Substitutions in a minibinder against a PilZ domain-containing protein

The target is a PilZ domain-containing protein from Desulfobacula.

Target sequence: MIDKLSIIRQILDTDEETDKKILSVLASAKCESEIKGAKIHIEDRTCSRKSIFMEAKINTGKETIFAETENISLGGVFIKTEKKIAKGEDIAIRLISPSGDEFSFISKVVRVDNEGIGVMIKTISPSHQTEFNRFVNQL

Starting binder sequence: GPAEEAARLERLVRNFMRGVNEYAAAQERGDELRMLRLHLMMRQVYGHVLEGQRAEFYRQLQEMVAAQ

Modelled complex:
């Protein structure tokens, strides 16, 4: 049996110093690369997925779908939805951050499973790209 | 405006609560790295809550837990 109020209190009572320690622990976790034929430690920010729950407004050209993200990276988003969207489709996505900032881009659906869709970001304006990169990197 | 600020707070509450539910699930299966990632994510959500809204944010979370 999980006490969700206990979890809430733990998170709200945590200080910034503890948050920095946790970030340091997670930052030491690294993907190993096969590119050079030997194990090396690299920080792969484009492969790193961050769990975040943001509102997602999806426009398929046929309909508008309201959904939520499961995770996000610099190059892609996984969106939880029961709606069927075909693999290979280009769709417009608007994400709304917890603070209300909006990020809009064109994406290609590259993965479809029972829980949702994975999309690859294709087109985002240069100014929005900088803000989006900053937002994702701060997660 | 006030309606937009209230809607923003509700989104923060929903996002935080989804984090809580995923944290609980990760705890049940011993997934400590995911627990740490979710901790930081929930802290980020909380960091966007205005100082004057923190009591209401907590109250809404308590209501969601009680409604389960």
């Amino acid at each position: 049996m999980i006490d969700k109020l206990s979890i809430i209190r733990q998170i709200l009572d945590t200080d910034e110093e503890t948050d920095k320690k946790i970030l340091s622990v997670l930052a030491s976790a690294k993907c190993e690369s096969e590119i050079k034929g030997a194990k090396i430690h690299i920080e792969d920010r484009t492969c790193s997925r961050k769990s975040i729950f943001m509102e997602a407004k999806i426009n398929t050209g046929k309909e508008t779908i309201f959904a939520e993200t499961e995770n996000i990276s610099l190059g892609g988003v996984f969106i939880k939805t029961e709606k069927k969207i075909a693999k290979g489709e280009d769709i417009a996505i608007r994400l709304i951050s917890p603070s209300g900032d909006e990020f809009s881009f064109i994406s290609k659906v590259v993965r479809v499973d029972n829980e949702g869709i994975g999309v690859m970001i294709k087109t985002i304006s240069p100014s929005h790209q900088t803000e989006f990169n900053r937002f994702v990197n701060q997660l | 405006g006030p309606a937009e600020e209230a809607a923003r707070l509700e989104r923060l509450v929903r996002n935080f609560m989804r984090g809580v539910n995923e944290y609980a699930a990760a705890q049940e299966r011993g997934d400590e790295l995911r627990m740490l990632r979710l901790h930081l994510m929930m802290r980020q959500v909380y960091g966007h809550v205005l100082e004057g809204q923190r009591a209401e944010f907590y109250r809404q979370l308590q209501e969601m837990v009680a409604a389960q």

All structures and outcomes here are computed predictions, not measurements, and real binding may differ.

The first mutant carries Gln27Pro and Arg34Phe. In the starting binder, Gln27 only grazes target Ile2 and Ile7, and Arg34 grazes target Ser51. The mutant is predicted to bind far worse. It cannot be placed reliably on the target, so no contacts explain the loss, though proline may distort the binder's first helix.

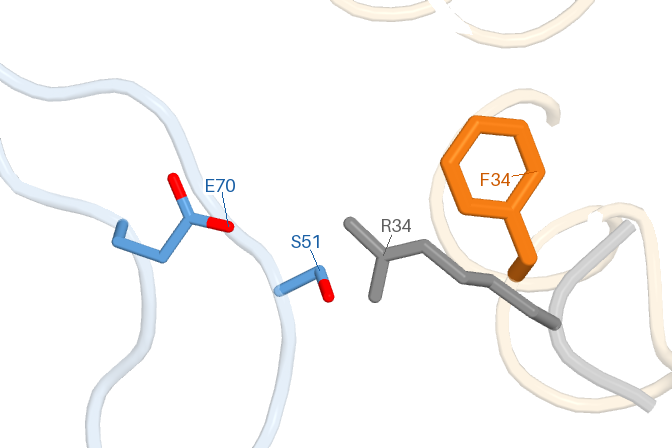
Arg34Phe, overlaid on the earlier pose near target Ser51 and Glu70, with the old side chain gray, the new one orange and target residues blue. Here and below, any dashes link polar atoms that lie close in one sampled model; the text counts only contacts that most of the models share.

Asn15Gln and Arg43Asn come next. Binder Asn15 hydrogen-bonds to the backbone of target Phe53, while Arg43 bonds to the target backbone at Ile11 and Thr14 and forms a salt bridge with Asp19. The modelled interface deteriorates sharply. Both new residues lose those backbone bonds, although Asn43 hydrogen-bonds to target Asp19. Asparagine probably lacks the reach and charge to replace arginine here.

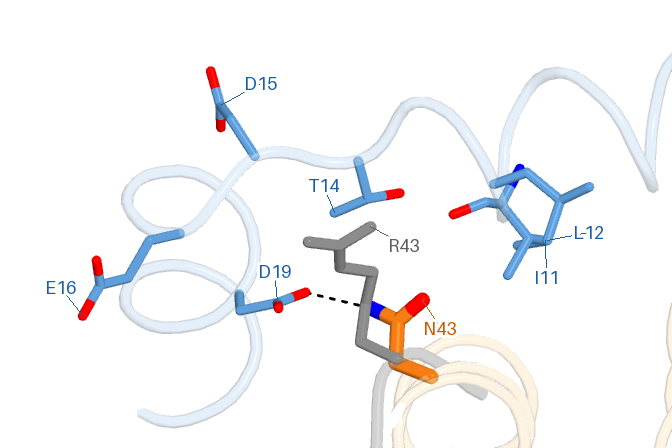
Arg43Asn beside target Ile11, Thr14 and Asp19.

Glu22Arg changes a residue with no steady target contact, and Met41Gln one that rests on target Phe53. The pair is predicted to be tolerated, without clear gain, so the starting design remains the parent. Arg22 forms salt bridges with target Glu68 and Glu70, and Gln41 bonds to the backbone of target Ser51. Repulsion between Arg22 and nearby target Lys80 may offset these additions.

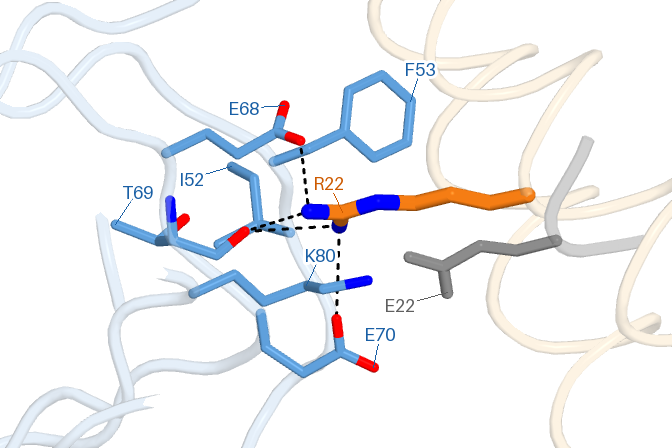
Glu22Arg among target Glu68, Glu70 and Lys80.

Asn15Arg and Ala24Val replace residues that touch target Phe53 and Ile2, respectively. By the model, this mutant is about as likely to bind as the parent, which is kept. The binder shifts, with Arg15 pairing with target Glu70 and Val24 meeting target Lys4. New salt bridges may simply balance lost hydrogen bonds.

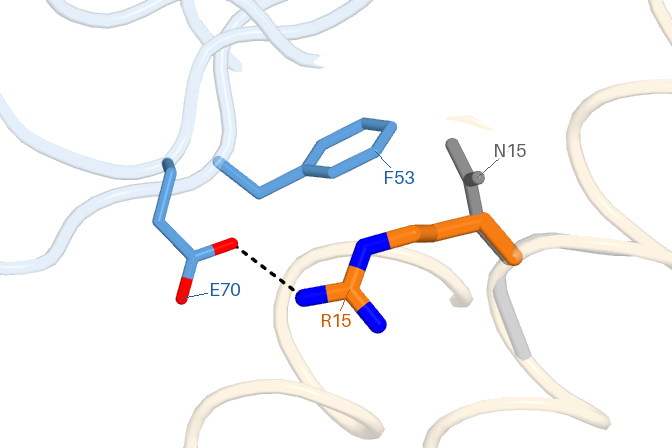
Asn15Arg near target Phe53 and Glu70, with the old binder overlaid on the new pose.

Asn15Tyr alters the same neighbor of target Phe53, and Leu40Ile a residue lying against target Asp19, Ile22, Leu23 and Leu26. The mutant is predicted to bind better and becomes the parent. Tyr15 spreads across target Phe53, Met54, Glu55, Ser97 and Pro98, hydrogen-bonding to the target backbone at Glu55 and Ile96. Ile40 keeps its neighbors except target Leu26. A broad ring with a polar tip plausibly suits this mix of side chains and exposed backbone, but either substitution could contribute.

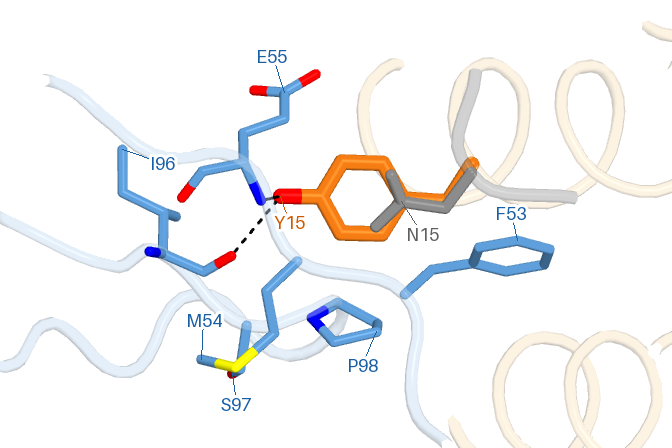
Asn15Tyr with target Phe53, Glu55, Ile96 and Pro98.

In this parent, binder Leu12 touches target Pro98, and binder Tyr46 touches the target's own Leu12. Leu12Met with Tyr46Phe is predicted to be damaging. Both new side chains keep the same partners, so the contacts do not explain the decline.

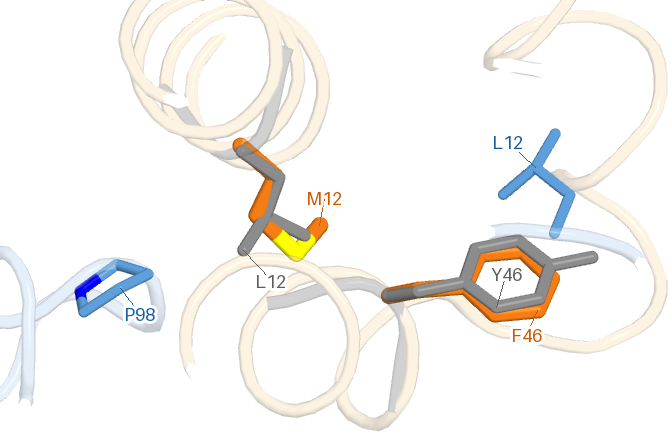
Leu12Met and Tyr46Phe with target Pro98 and Leu12.

Glu22Arg returns, now with Leu36Gly. Binder Glu22 pairs with target Lys80 but sits near the like charges of Glu68 and Glu70; binder Leu36 covers target Ile22, Val25 and Leu26. The modelled interface improves, and both substitutions are carried forward. Arg22 forms a salt bridge with target Glu55 and leans on Phe66, while Gly36 makes little contact. A positive charge probably suits this acidic patch, and unlike the earlier Arg22, this one avoids target Lys80.

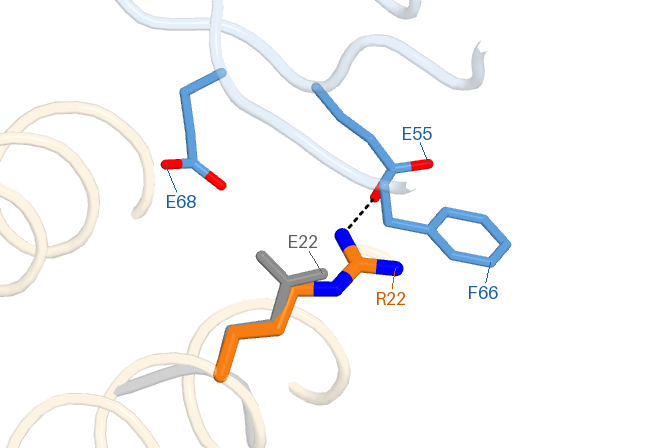
Glu22Arg near target Glu55, Phe66 and Glu68, with the old binder overlaid on the new pose.

Val13Ala and Arg18His follow. Binder Val13 has no lasting target contact, whereas Arg18 forms a salt bridge with target Glu55. The model finds this mutant much less likely to bind. Ala13 stays out of contact, His18 only brushes target Glu68, and binder Arg22 loses target Glu55 and Phe66. The lost salt bridges may be responsible, or the smaller alanine may loosen the binder's own packing.

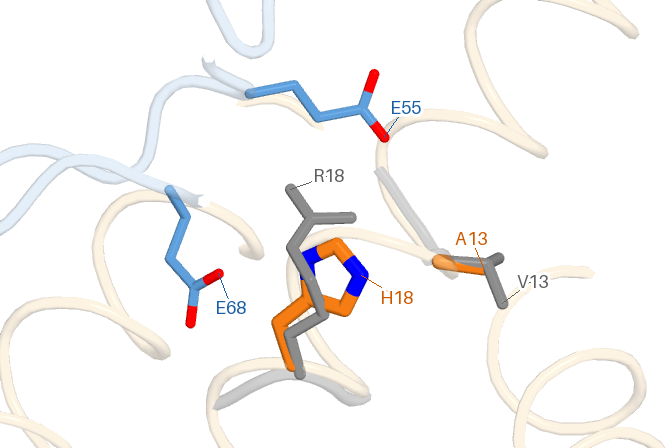
Arg18His and Val13Ala with target Glu55 and Glu68, the old binder overlaid on the new pose.

Val20Ser changes a residue nestled against target Lys4, Ile7 and Ile8, and Met42Ser one against target Ile11. Predicted binding is far worse. Ser42 still reaches target Ile11, but Ser20 scarcely meets that helix. Small polar side chains are likely a poor match for its nonpolar face.

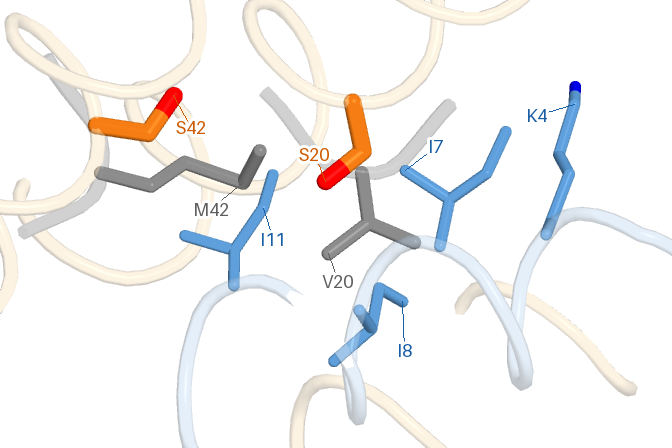
Val20Ser and Met42Ser facing target Lys4, Ile7, Ile8 and Ile11.

Arg18His is next paired with Gly19Leu, replacing the arginine bridged to target Glu55 and a glycine with no steady contact. The combination is predicted to be advantageous and becomes the parent. His18 hydrogen-bonds to target Glu55 and rests on Phe66, while binder Arg22 gains bonds to target Glu68 and the Phe66 backbone. Leu19 only skims target Glu55, but may steady the binder helix, since leucine favors helices more than glycine does. The effect of His18 evidently depends on what accompanies it.

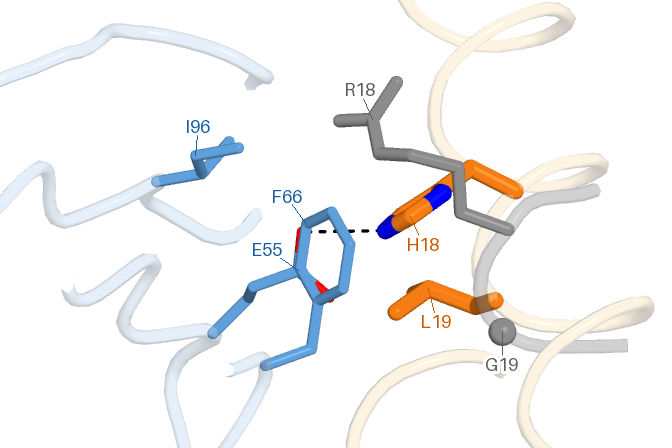
Arg18His and Gly19Leu near target Glu55, Phe66 and Ile96.

His18Arg and Ile40Leu restore two starting residues. In the parent, His18 touches target Glu55 and Phe66, and Ile40 touches target Asp19, Ile22, Leu23 and Phe53. The modelled interface deteriorates greatly. Leu40 keeps the same partners, while Arg18 pairs with target Glu55 but misses Phe66, and binder Arg22 loses its backbone bond there. Fit around target Phe66 may matter more than an added salt bridge, though leucine's shape could also count.

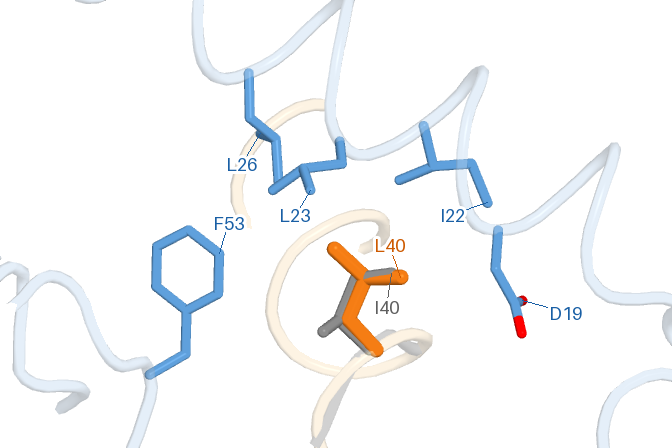
Ile40Leu among target Asp19, Ile22, Leu23, Leu26 and Phe53.

Tyr15Ile and Asn21Asp replace residues that hydrogen-bond to the backbone of target Ile96 and to target Lys4, respectively. Together they are predicted to be severely damaging. Asp21 forms a salt bridge with target Lys4 and Ile15 touches target Phe53 and Glu55, but the backbone bond disappears and binder His18 leaves target Glu55. Tyrosine's length and hydroxyl may help position this region.

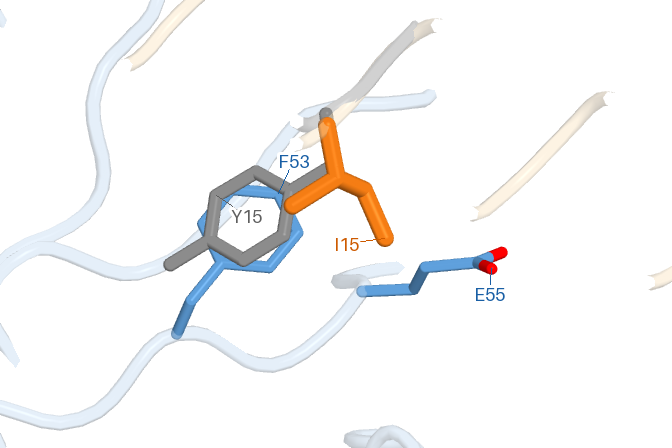
Tyr15Ile beside target Phe53 and Glu55, with the old binder overlaid on the new pose.

Another mutant combines Arg11Tyr and Arg34Phe. Binder Arg11 lightly touches target Ser99 through Asp101, and Arg34 forms salt bridges with target Glu68 and Glu82. Binding is far less likely, by the model. Tyr11 gains target Ile52, Phe53 and Pro98, but Phe34 has no steady partner and binder His18 loses target Glu55. The added aromatic contact apparently cannot replace the polar interactions with these glutamates.

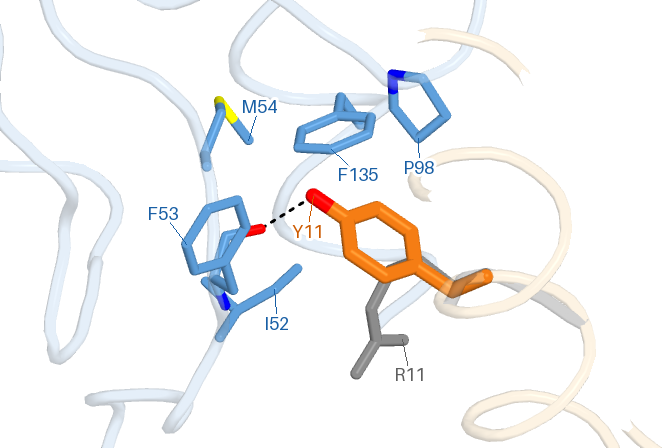
Arg11Tyr near target Ile52, Phe53 and Pro98, with the old binder overlaid on the new pose.

Arg37Asp changes a residue that lies along target Leu26, Phe53 and Lys80 and pairs with Glu68, while Tyr46Ser changes the ring on target Leu12. This mutant is predicted to bind much worse. Asp37 hydrogen-bonds to target Ser51 instead, Ser46 hardly reaches target Leu12, and binder Tyr15 loses its bond to target Ile96. Both charge reversal and lost bulk probably contribute.

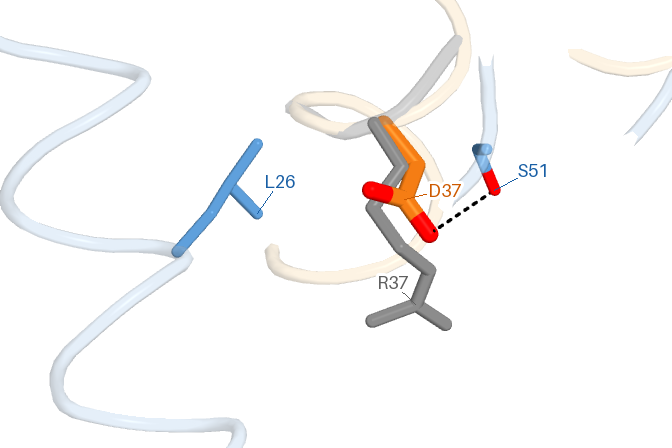
Arg37Asp with target Leu26 and Ser51, the old binder overlaid on the new pose.

Val20Leu and Arg37Ile alter the valine against target Lys4, Ile7 and Ile8 and the arginine paired with target Glu68. The modelled interface deteriorates. Both new residues keep their neighbors, but Ile37 cannot form the salt bridge. Binder Phe16 also loses target Ile8, and binder Tyr23 its bond to target Gln10, perhaps because the larger leucine nudges the helices apart.

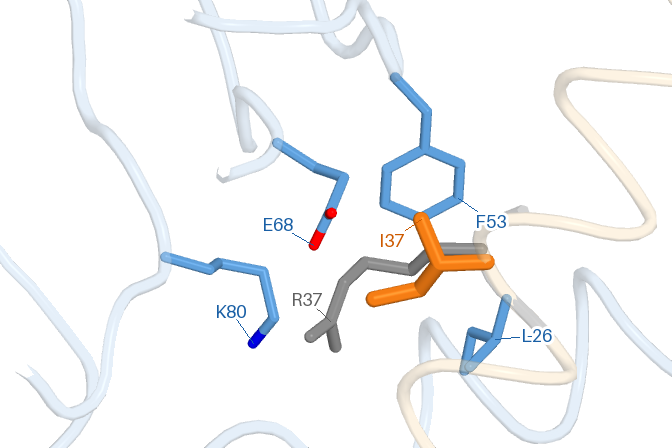
Arg37Ile among target Leu26, Phe53, Glu68 and Lys80.

His18Tyr and Leu19Lys replace the histidine on target Glu55 and Phe66 and the leucine skimming Glu55. The pair is predicted to be highly damaging. Tyr18 hydrogen-bonds to target Glu55 and Lys19 forms a salt bridge with it, yet binder positions 18 and 22 both lose target Phe66. Extra charge pairing again seems a poor trade for that contact.

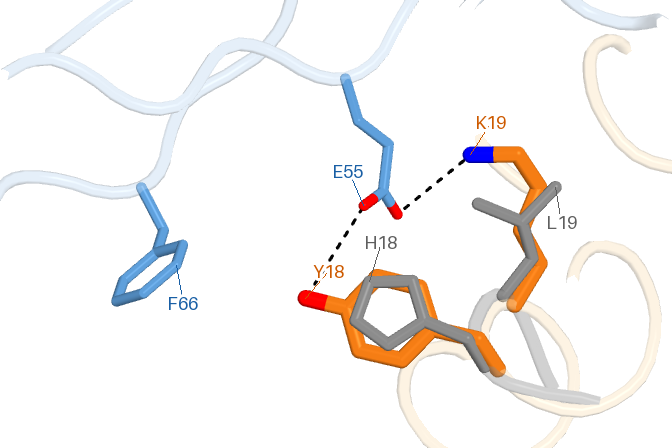
His18Tyr and Leu19Lys beside target Glu55 and Phe66.

Arg22Ala comes with Ala24Val. Binder Arg22 engages target Glu55, Phe66 and Glu68, and Ala24 touches target Ile2. The model makes this mutant much less likely to bind. Val24 still meets target Ile2, but Ala22 has no steady contact. Because Ala24Val appeared earlier in a tolerated pair, losing the arginine is the likelier cause.

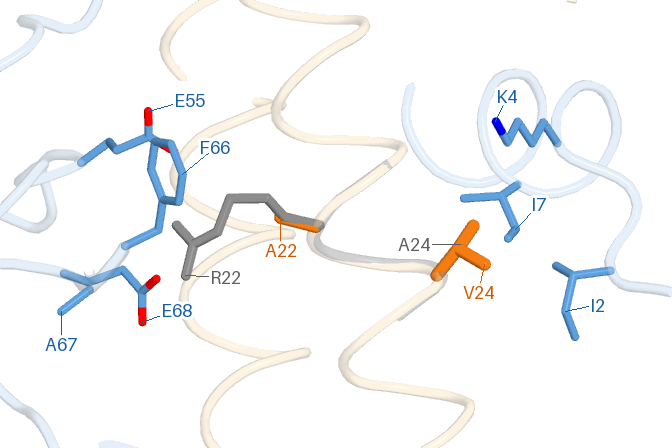
Arg22Ala and Ala24Val with target Ile2, Glu55, Phe66 and Glu68.

The best design overall carries Asn15Tyr, Arg18His, Gly19Leu, Glu22Arg, Leu36Gly and Leu40Ile, and is predicted to bind far better than the start, with a confidently modelled interface.

Final binder sequence: GPAEEAARLERLVRYFMHLVNRYAAAQERGDELRMGRLHIMMRQVYGHVLEGQRAEFYRQLQEMVAAQ

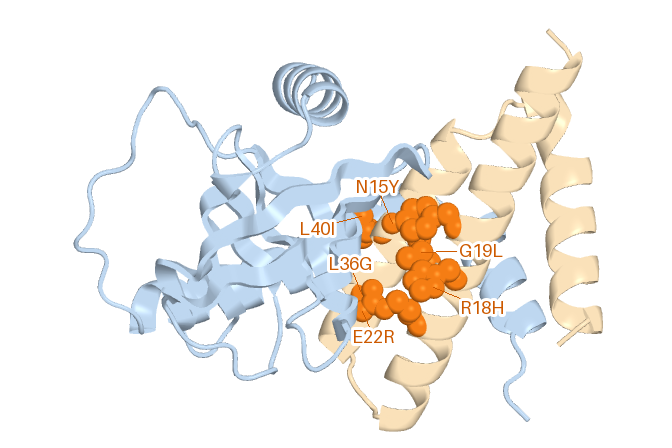
The final complex, with the target pale blue, the binder pale orange and side chains that differ from the start as orange spheres.

Against the target's helices, the predictions favor nonpolar cover for Ile7, Ile8, Ile11 and Leu12, supplied by binder Phe16, Val20, Met42, Tyr46 and Tyr58. They also favor isoleucine at binder position 40, against target Ile22 and Leu23, and a long, positive Arg43 that reaches both target Asp19 and the nearby backbone.

Against the target's strands, they favor tyrosine at binder position 15, bonded to the backbone of target Ile96, and histidine at 18, accompanied by leucine at 19, against target Glu55 and Phe66. Arginines at binder positions 22, 34 and 37 complement the target's acidic Glu55, Glu68 and Glu82.

The predictions disfavor shrinking binder positions 20, 42 and 46 to serine, removing those arginines, placing proline in the first helix, and trading contact with target Phe66 for another salt bridge. Since every mutant carries two substitutions, each preference at a single position remains an inference.